Client: The target is a DUF2479 domain-containing protein: MQTIKRDIYVTKNVLQAPIEVTEGTNSIALEFDIKDYTIPGTAAAVVYSMCTRTMAEPNKALAEVDGNTITIIPSESFFHAGQNVMQIRVIDGDSKLISFNIIVKCTGKMRFGDEEEEKQTTLVEQLLKRFGNYEAELKDVRKGFAGESYDTAGEAVRKQIESVNQKVDKIETISTKEIDAI

The starting nanobody, numbered sequentially like the target, is: QVQLQESGGGLVQAGGSLRLSCTTSGFTSSNDFMSWFRQAPGEEREFVGAIFGWDGSLDYADSVKGRFTISRDNAKNTFYLQMNSLKTEDTAVYYCAKLGWSFGDGPLPVERYWGQGTQVTVSS

Backbone model:
């Protein structure tokens, strides 16, 4: 997970470079270090975002507060293509601290044609995540009983069964020979 | 007390130019976003473009990029949309809008201000 960090001042309006993100991303953390105010240990923080292209009702996220660091992991719908205006609000009882505007420039995601192709793209991403999980399971199966490594899961199963069968055959052969010698 | 008033609309032939103005009153900050939207009959309001007051950066809808230019005159509290190479598809009521953050105890973190609109008609 990538982390984008910014120093935030709440007592003065300090020019900050806009945060740049890609639309639809949900694996980036935004980390804000408050430099000119001590956040009380009992405070909660909420981050609001409004897309200037729609002027719709702001999205909001409850932020994690750790000392003077406020962290959010935006959902994939938290920002929209274009410029977004964010505001951090720190709330402690009846006290409310409101940050100056934080600008987020959101680059539109690549489109794969119409809405149906976009749905199929999301399904492909979900399937790739599932295949990653299956790959991890199959890697585990490729580890043999005694710690051996095999190239494929099928090889692991077949060769270990062959080894057991050979050991069983050897035991039966030895037992037959010992009986005949008596 | 916050007011936005558009002007400069009218009838223009395709390929022509028109300049819209938005005069603001009741607030003096240039640090917020100022934007233009448009709405054709029977359609939803569509984003046209915006200017970020703090650094002057610009954002345009793809349908108008390269043809429309946004500017402002802080001394006159006026926000402009210069429209060039107009097409019949640009026919709409044009609205200016301003985003303001709420500092009161209300439930909403932002306040949105809209003008009354000005009609732009592009004839073929």
């Amino acid at each position: 997970m990538q982390t984008i960090k910014r120093d935030i001042y709440v007592t003065k309006n300090v020019l900050q470079a806009p945060i740049e993100v890609t639309e639809g991303t949900n694996s980036i953390a935004l980390e804000f270090d408050i430099k000119d105010y001590t956040i009380p240990g009992t405070a909660a923080a909420v981050v609001y975002s409004m897309c200037t292209r729609t002027m719709a009702e702001p999205n909001k996220a409850l932020a994690e507060v750790d000392g003077n660091t406020i962290t959010i992991i935006p959902s994939e719908s938290f920002f929209h293509a274009g410029q977004n205006v964010m505001q951090i609000r720190v709330i402690d009882g009846d006290s409310k601290l409101i940050s100056f505007n934080i600008i987020v420039k959101c680059t539109g995601k690549m489109r794969f044609g119409d809405e149906e192709e976009e749905k199929q793209t999301t399904l492909v991403e979900q399937l790739l995540k599932r295949f990653g999980n299956y790959e991890a399971e199959l890697k585990d199966v490729r580890k043999g009983f005694a710690g051996e490594s095999y190239d494929t899961a099928g090889e692991a199963v077949r060769k270990q069964i062959e080894s057991v069968n050979q050991k069983v055959d050897k035991i039966e052969t030895i037992s037959t020979k010992e009986i005949d010698a008596i | 007390q916050v007011q936005l008033q558009e002007s400069g609309g009218g009838l223009v032939q395709a390929g022509g130019s028109l300049r819209l103005s938005c005069t603001t009153s009741g607030f003096t900050s240039s640090n917020d976003f100022m934007s233009w939207f448009r709405q054709a009959p029977g359609e939803e309001r569509e984003f046209v473009g915006a200017i970020f007051g703090w650094d002057g950066s610009l954002d345009y809808a793809d349908s108008v990029k390269g043809r429309f230019t946004i500017s402002r005159d802080n001394a006159k509290n006026t926000f402009y949309l210069q429209m060039n190479s107009l097409k019949t598809e640009d026919t709409a009521v044009y609205y200016c809008a301003k985003l303001g953050w709420s500092f009161g105890d209300g439930p909403l973190p932002v306040e949105r201000y809209w003008g009354q609109g000005t009609q732009v008609t592009v004839s073929s």

Consultant: All structures and binding effects here come from computed models of the complex, not from measurements.

Client: The first step is F to V at position 33 in CDR1, where the phenylalanine rests against target T52, V85 and I103. Is the binder predicted to become less sticky?

Consultant: No, stickier. V33 keeps only the T52 contact, while binder W101 gains target Y48 and M50. Some hydrogen bonds disappear elsewhere, but the smaller residue may let CDR3 settle better. This variant becomes the parent sequence.

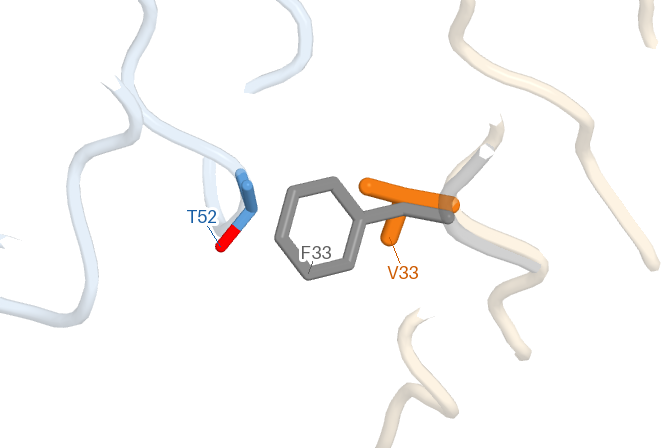
F to V at position 33 beside target T52, with the old binder overlaid on the new pose, the old side chain gray, the new orange and the target blue. Dashes in these pictures mark polar contacts in a single prediction; a bond that most other predictions lack is treated as absent in the text.

Client: Binder W101 in CDR3 touches target Y48, M50, V85 and Q87 and hydrogen-bonds to N101. Is complex formation favoured or disfavoured by W to F at position 101?

Consultant: Favoured, in the prediction, so the substitution is kept. F101 lies against target M50, V85 and N101 without that hydrogen bond. The smaller ring probably fits this largely hydrophobic patch more comfortably.

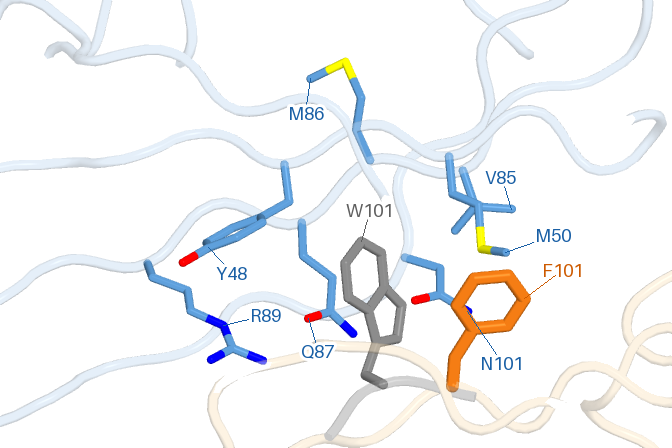
W to F at position 101, with target Y48, M50, V85, Q87 and N101.

Client: Binder L108 in CDR3 only grazes target E57, P58 and R89. Would L to H at position 108 be a step backward?

Consultant: No, predicted binding stands about still, and the parent sequence stays. Histidine just brushes target R89, so neither side chain seems to contribute much here.

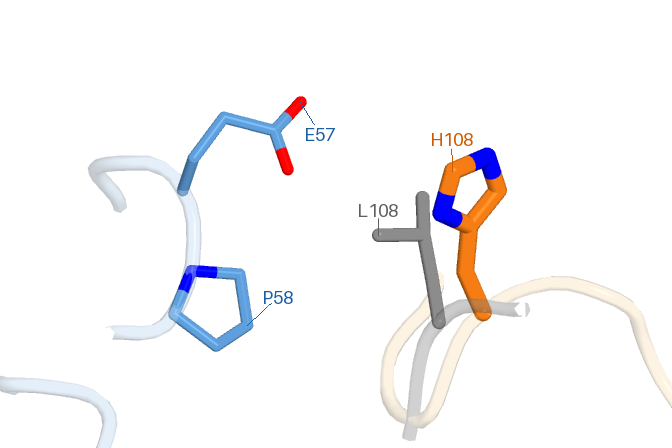
L to H at position 108, with target E57 and P58.

Client: Binder F52 in CDR2 sits against target T52 and Q83. Does F to S at position 52 raise, lower or preserve binding?

Consultant: It sharply lowers predicted binding, so F52 stays. Serine scarcely reaches target Q83 and I103, and binder W54 leaves target V85 and I103 for L15. The ring may both fill space and position its neighbour.

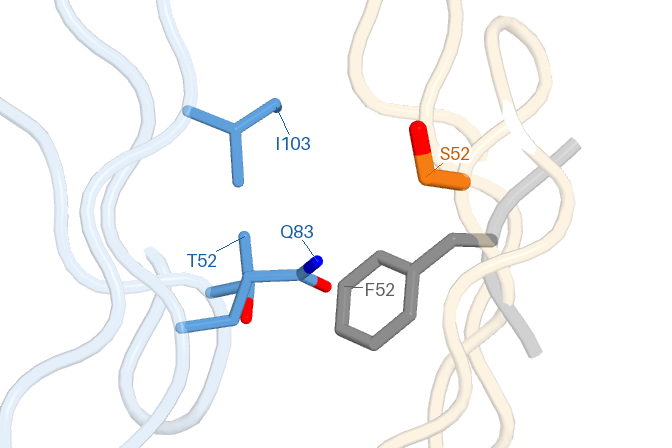
F to S at position 52, with target T52, Q83 and I103.

Client: Binder K98 in CDR3 makes only glancing contact with target M55. With K to M at position 98, does the binder become less sticky?

Consultant: No, it is modelled as about equally sticky, and the substitution is not kept. Methionine also just skims M55, which suggests this charge matters little to the interface.

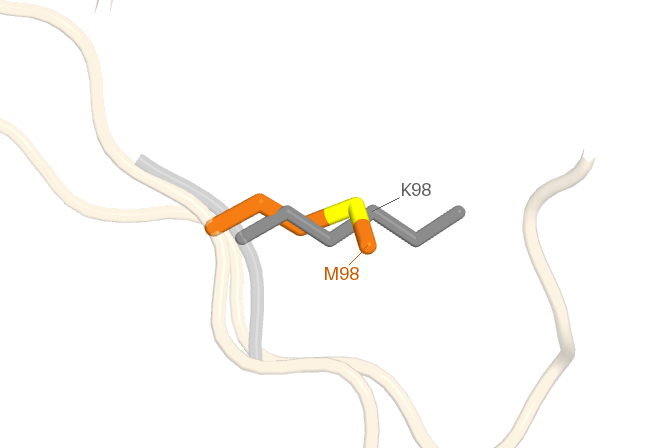
K to M at position 98, with no target residue close enough to draw.

Client: Binder S102 in CDR3 makes a backbone hydrogen bond to target Q87. Does S to T at position 102 favour or disfavour the complex?

Consultant: Neither; predicted formation is essentially unaffected, and serine stays. Threonine makes the same bond, presumably because its extra methyl leaves the backbone undisturbed.

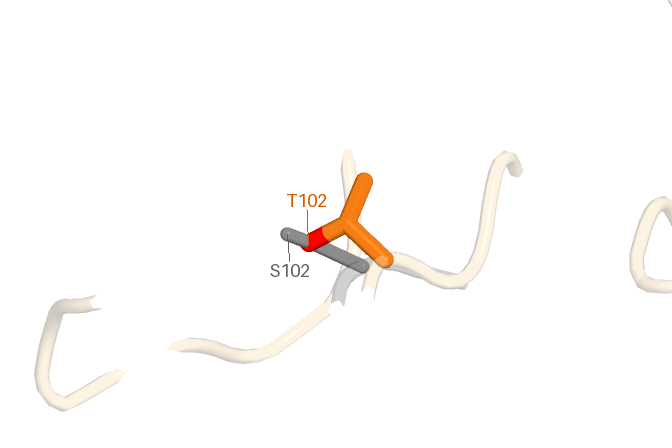
S to T at position 102, with no target residue near enough to show.

Client: In CDR3, binder F101 touches target M50, V85 and N101, and binder P109 touches target Y48 and P58. Would F to E at position 101 with P to E at position 109 set the binder back?

Consultant: Yes, predicted binding worsens, and both are dropped. E101 contacts target F100 and makes a backbone hydrogen bond to Q87, while E109 hardly reaches target R89. Lost hydrophobic packing is a plausible cause, but neither substitution can be blamed alone.

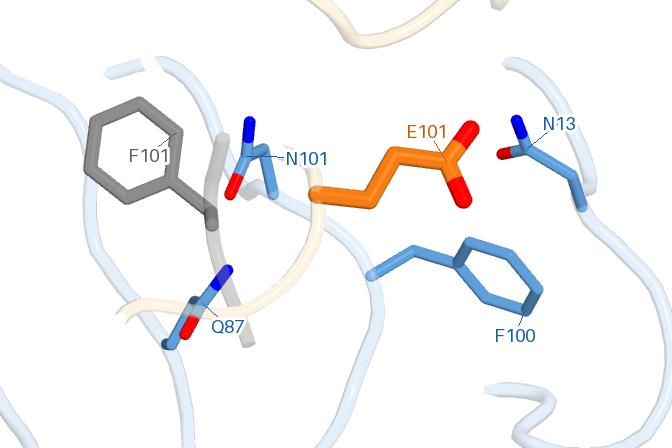
F to E at position 101, with the old binder overlaid on the new pose, near target N13, Q87, F100 and N101.

Client: Binder W54 in CDR2 covers target V85 and I103. Is binding raised, lowered or preserved by W to F at position 54?

Consultant: Lowered, in the model, so W54 stays. Phenylalanine instead meets target N13, V14 and L15. The larger ring may be needed to reach the two hydrophobic strand residues.

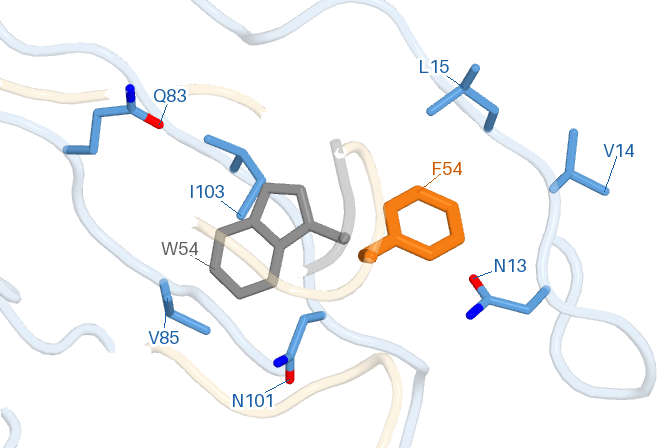
W to F at position 54, with target N13, V14, L15, V85 and I103.

Client: Back to binder F52, against target T52 and Q83. Does F to L at position 52 make the binder less sticky?

Consultant: Yes, it is predicted to be far less sticky, and the parent sequence stands. Leucine touches target Q83 and I103 but loses T52, and several CDR3 contacts go too. Taken with serine, this suggests that the flat aromatic shape matters beyond hydrophobicity.

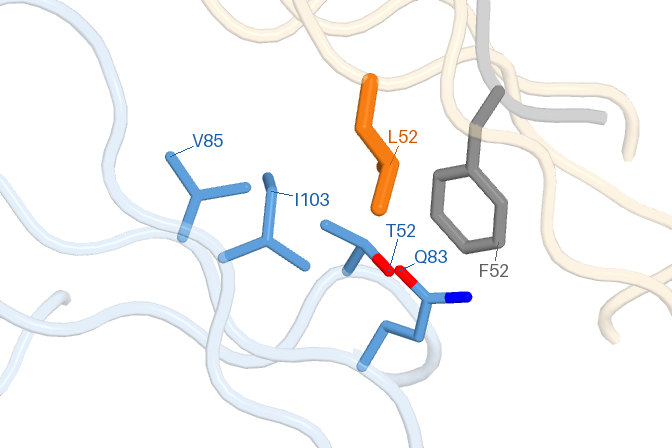
F to L at position 52, with target T52, Q83, V85 and I103.

Client: In CDR3, binder D105 has a backbone hydrogen bond to target K96, and binder P109 rests on target Y48 and P58. Is the complex favoured or disfavoured by D to R at position 105 with P to D at position 109?

Consultant: Favoured, as computed, and both join the parent sequence. R105 only brushes target N101, while D109 forms a salt bridge with target R89. That charge pairing may explain the gain, though neither substitution is tested alone.

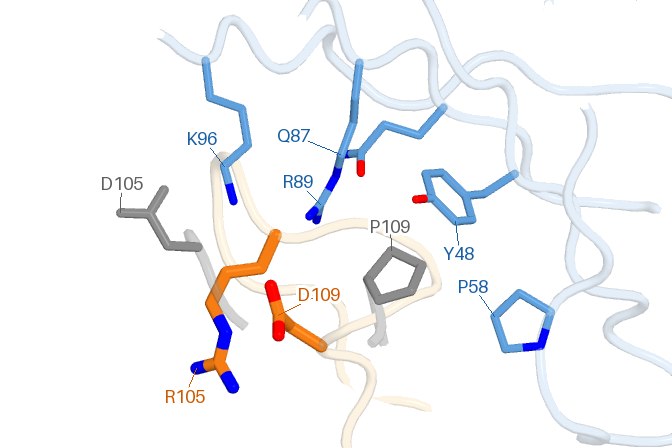
D to R at position 105 and P to D at position 109, with target Y48, P58, Q87, R89 and K96.

Client: Binder R112 in CDR3 leans on target M55, hydrogen-bonds to the M55 and A56 backbone, and forms a salt bridge with E57. Would R to E at position 112 be a step backward?

Consultant: Yes, predicted binding worsens greatly, so R112 stays. The model cannot place this variant reliably, leaving its contacts unknown. Glutamate cannot donate those hydrogen bonds and would probably repel target E57.

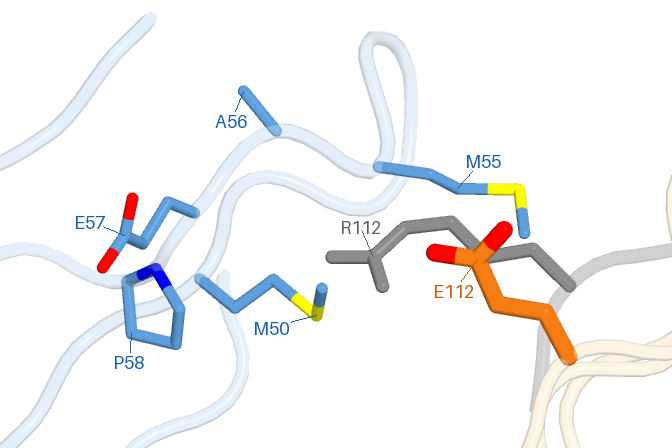
R to E at position 112, with target M55, A56 and E57.

Client: Binder L99 in CDR3 nestles among target M50, T52 and M55. Tell me whether L to Y at position 99 raises, lowers or preserves binding.

Consultant: It lowers expected binding, and leucine stays. Tyrosine retains only M55, which loses its contacts with binder F37 and A97. The bulkier ring probably crowds this patch.

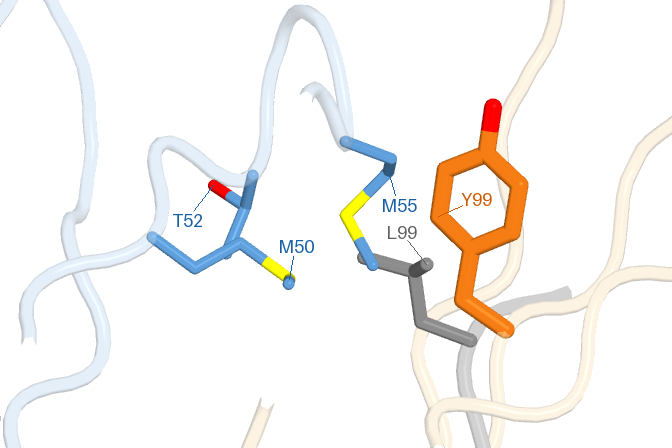
L to Y at position 99, with target M50, T52 and M55.

Client: Binder G106 in CDR3 lightly touches target Q87 and N101. With G to L at position 106, is the binder less sticky?

Consultant: Yes, less sticky in the prediction, so it is not kept. Leucine settles against target Q87, but binder L108 loses target R89. A side chain here may distort the loop.

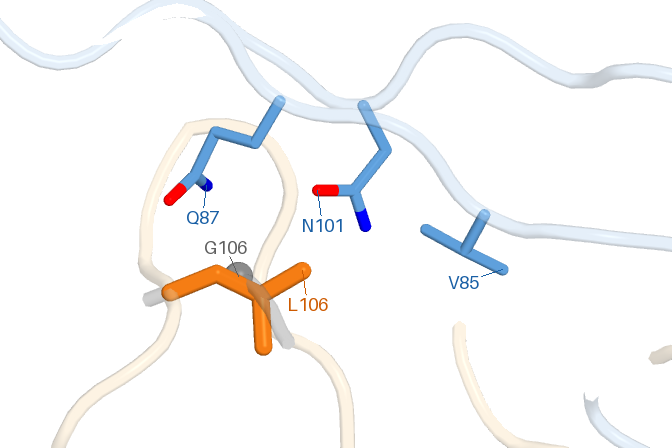
G to L at position 106, with target V85, Q87 and N101.

Client: Binder F101 now rests on target M50 and V85. Does F to V at position 101 favour or disfavour complex formation?

Consultant: It is predicted to disfavour it strongly, so F101 stays. Valine reaches only V85. Phenylalanine seems large enough to span both residues without tryptophan's bulk.

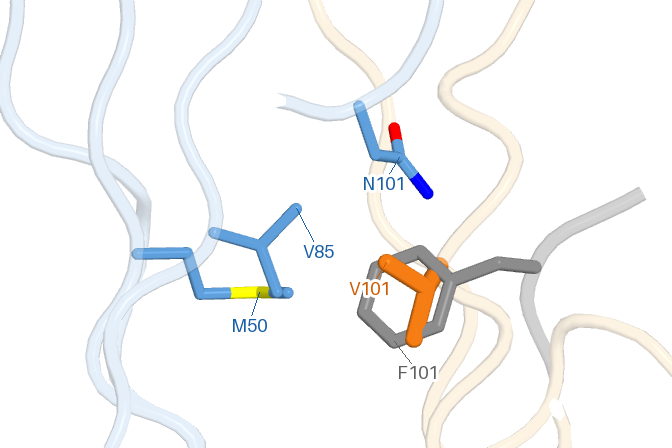
F to V at position 101, with target M50, V85 and N101.

Client: Returning to binder G106, which grazes target Q87 and N101, would G to N at position 106 be a setback?

Consultant: Yes, modelled binding worsens, and glycine stays. Asparagine just skims target R89, and binder L108 gains target P58. The contacts do not explain the loss, but since leucine also does worse, the loop may need glycine's flexibility or small size.

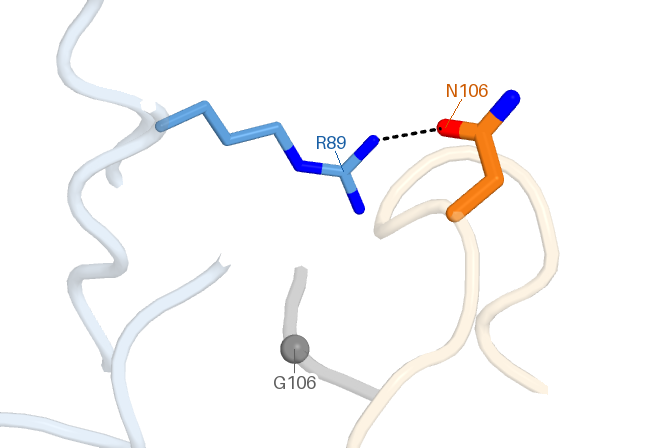
G to N at position 106, with the old binder overlaid on the new pose, near target R89.

Client: Which design comes out best overall?

Consultant: The one carrying V33, F101, R105 and D109. It is predicted to bind far better than the start, with moderate confidence in its interface: QVQLQESGGGLVQAGGSLRLSCTTSGFTSSNDVMSWFRQAPGEEREFVGAIFGWDGSLDYADSVKGRFTISRDNAKNTFYLQMNSLKTEDTAVYYCAKLGFSFGRGPLDVERYWGQGTQVTVSS

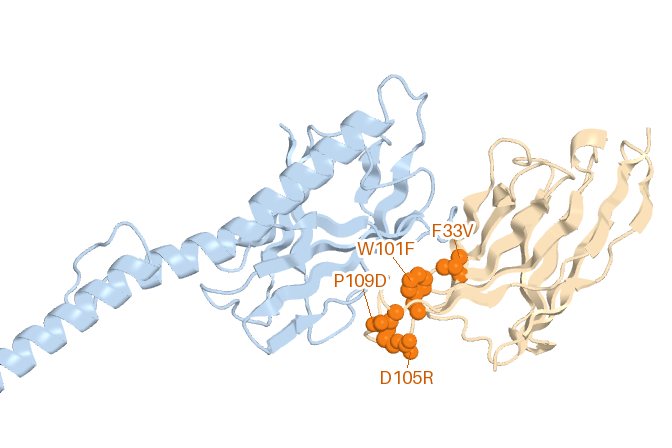
The whole final complex, target pale blue and binder pale orange, with side chains that differ from the start as orange spheres.

Client: What does this target want from a binder?

Consultant: The predictions favour well-sized hydrophobic side chains: binder L99 and F101 over target M50, M55 and V85, and aromatic F52 and W54 over target T52, Q83, V85 and I103. They also favour complementary charges, with binder R112 facing target E57 and possibly binder D109, alongside R105, facing target R89. Valine is preferred to phenylalanine at binder position 33, while positions 98, 102 and 108 tolerate the substitutions tried.

They argue against smaller residues at binder positions 52 and 54, losing the ring at 101, tyrosine at 99, a side chain at 106 and reversing the charge at 112.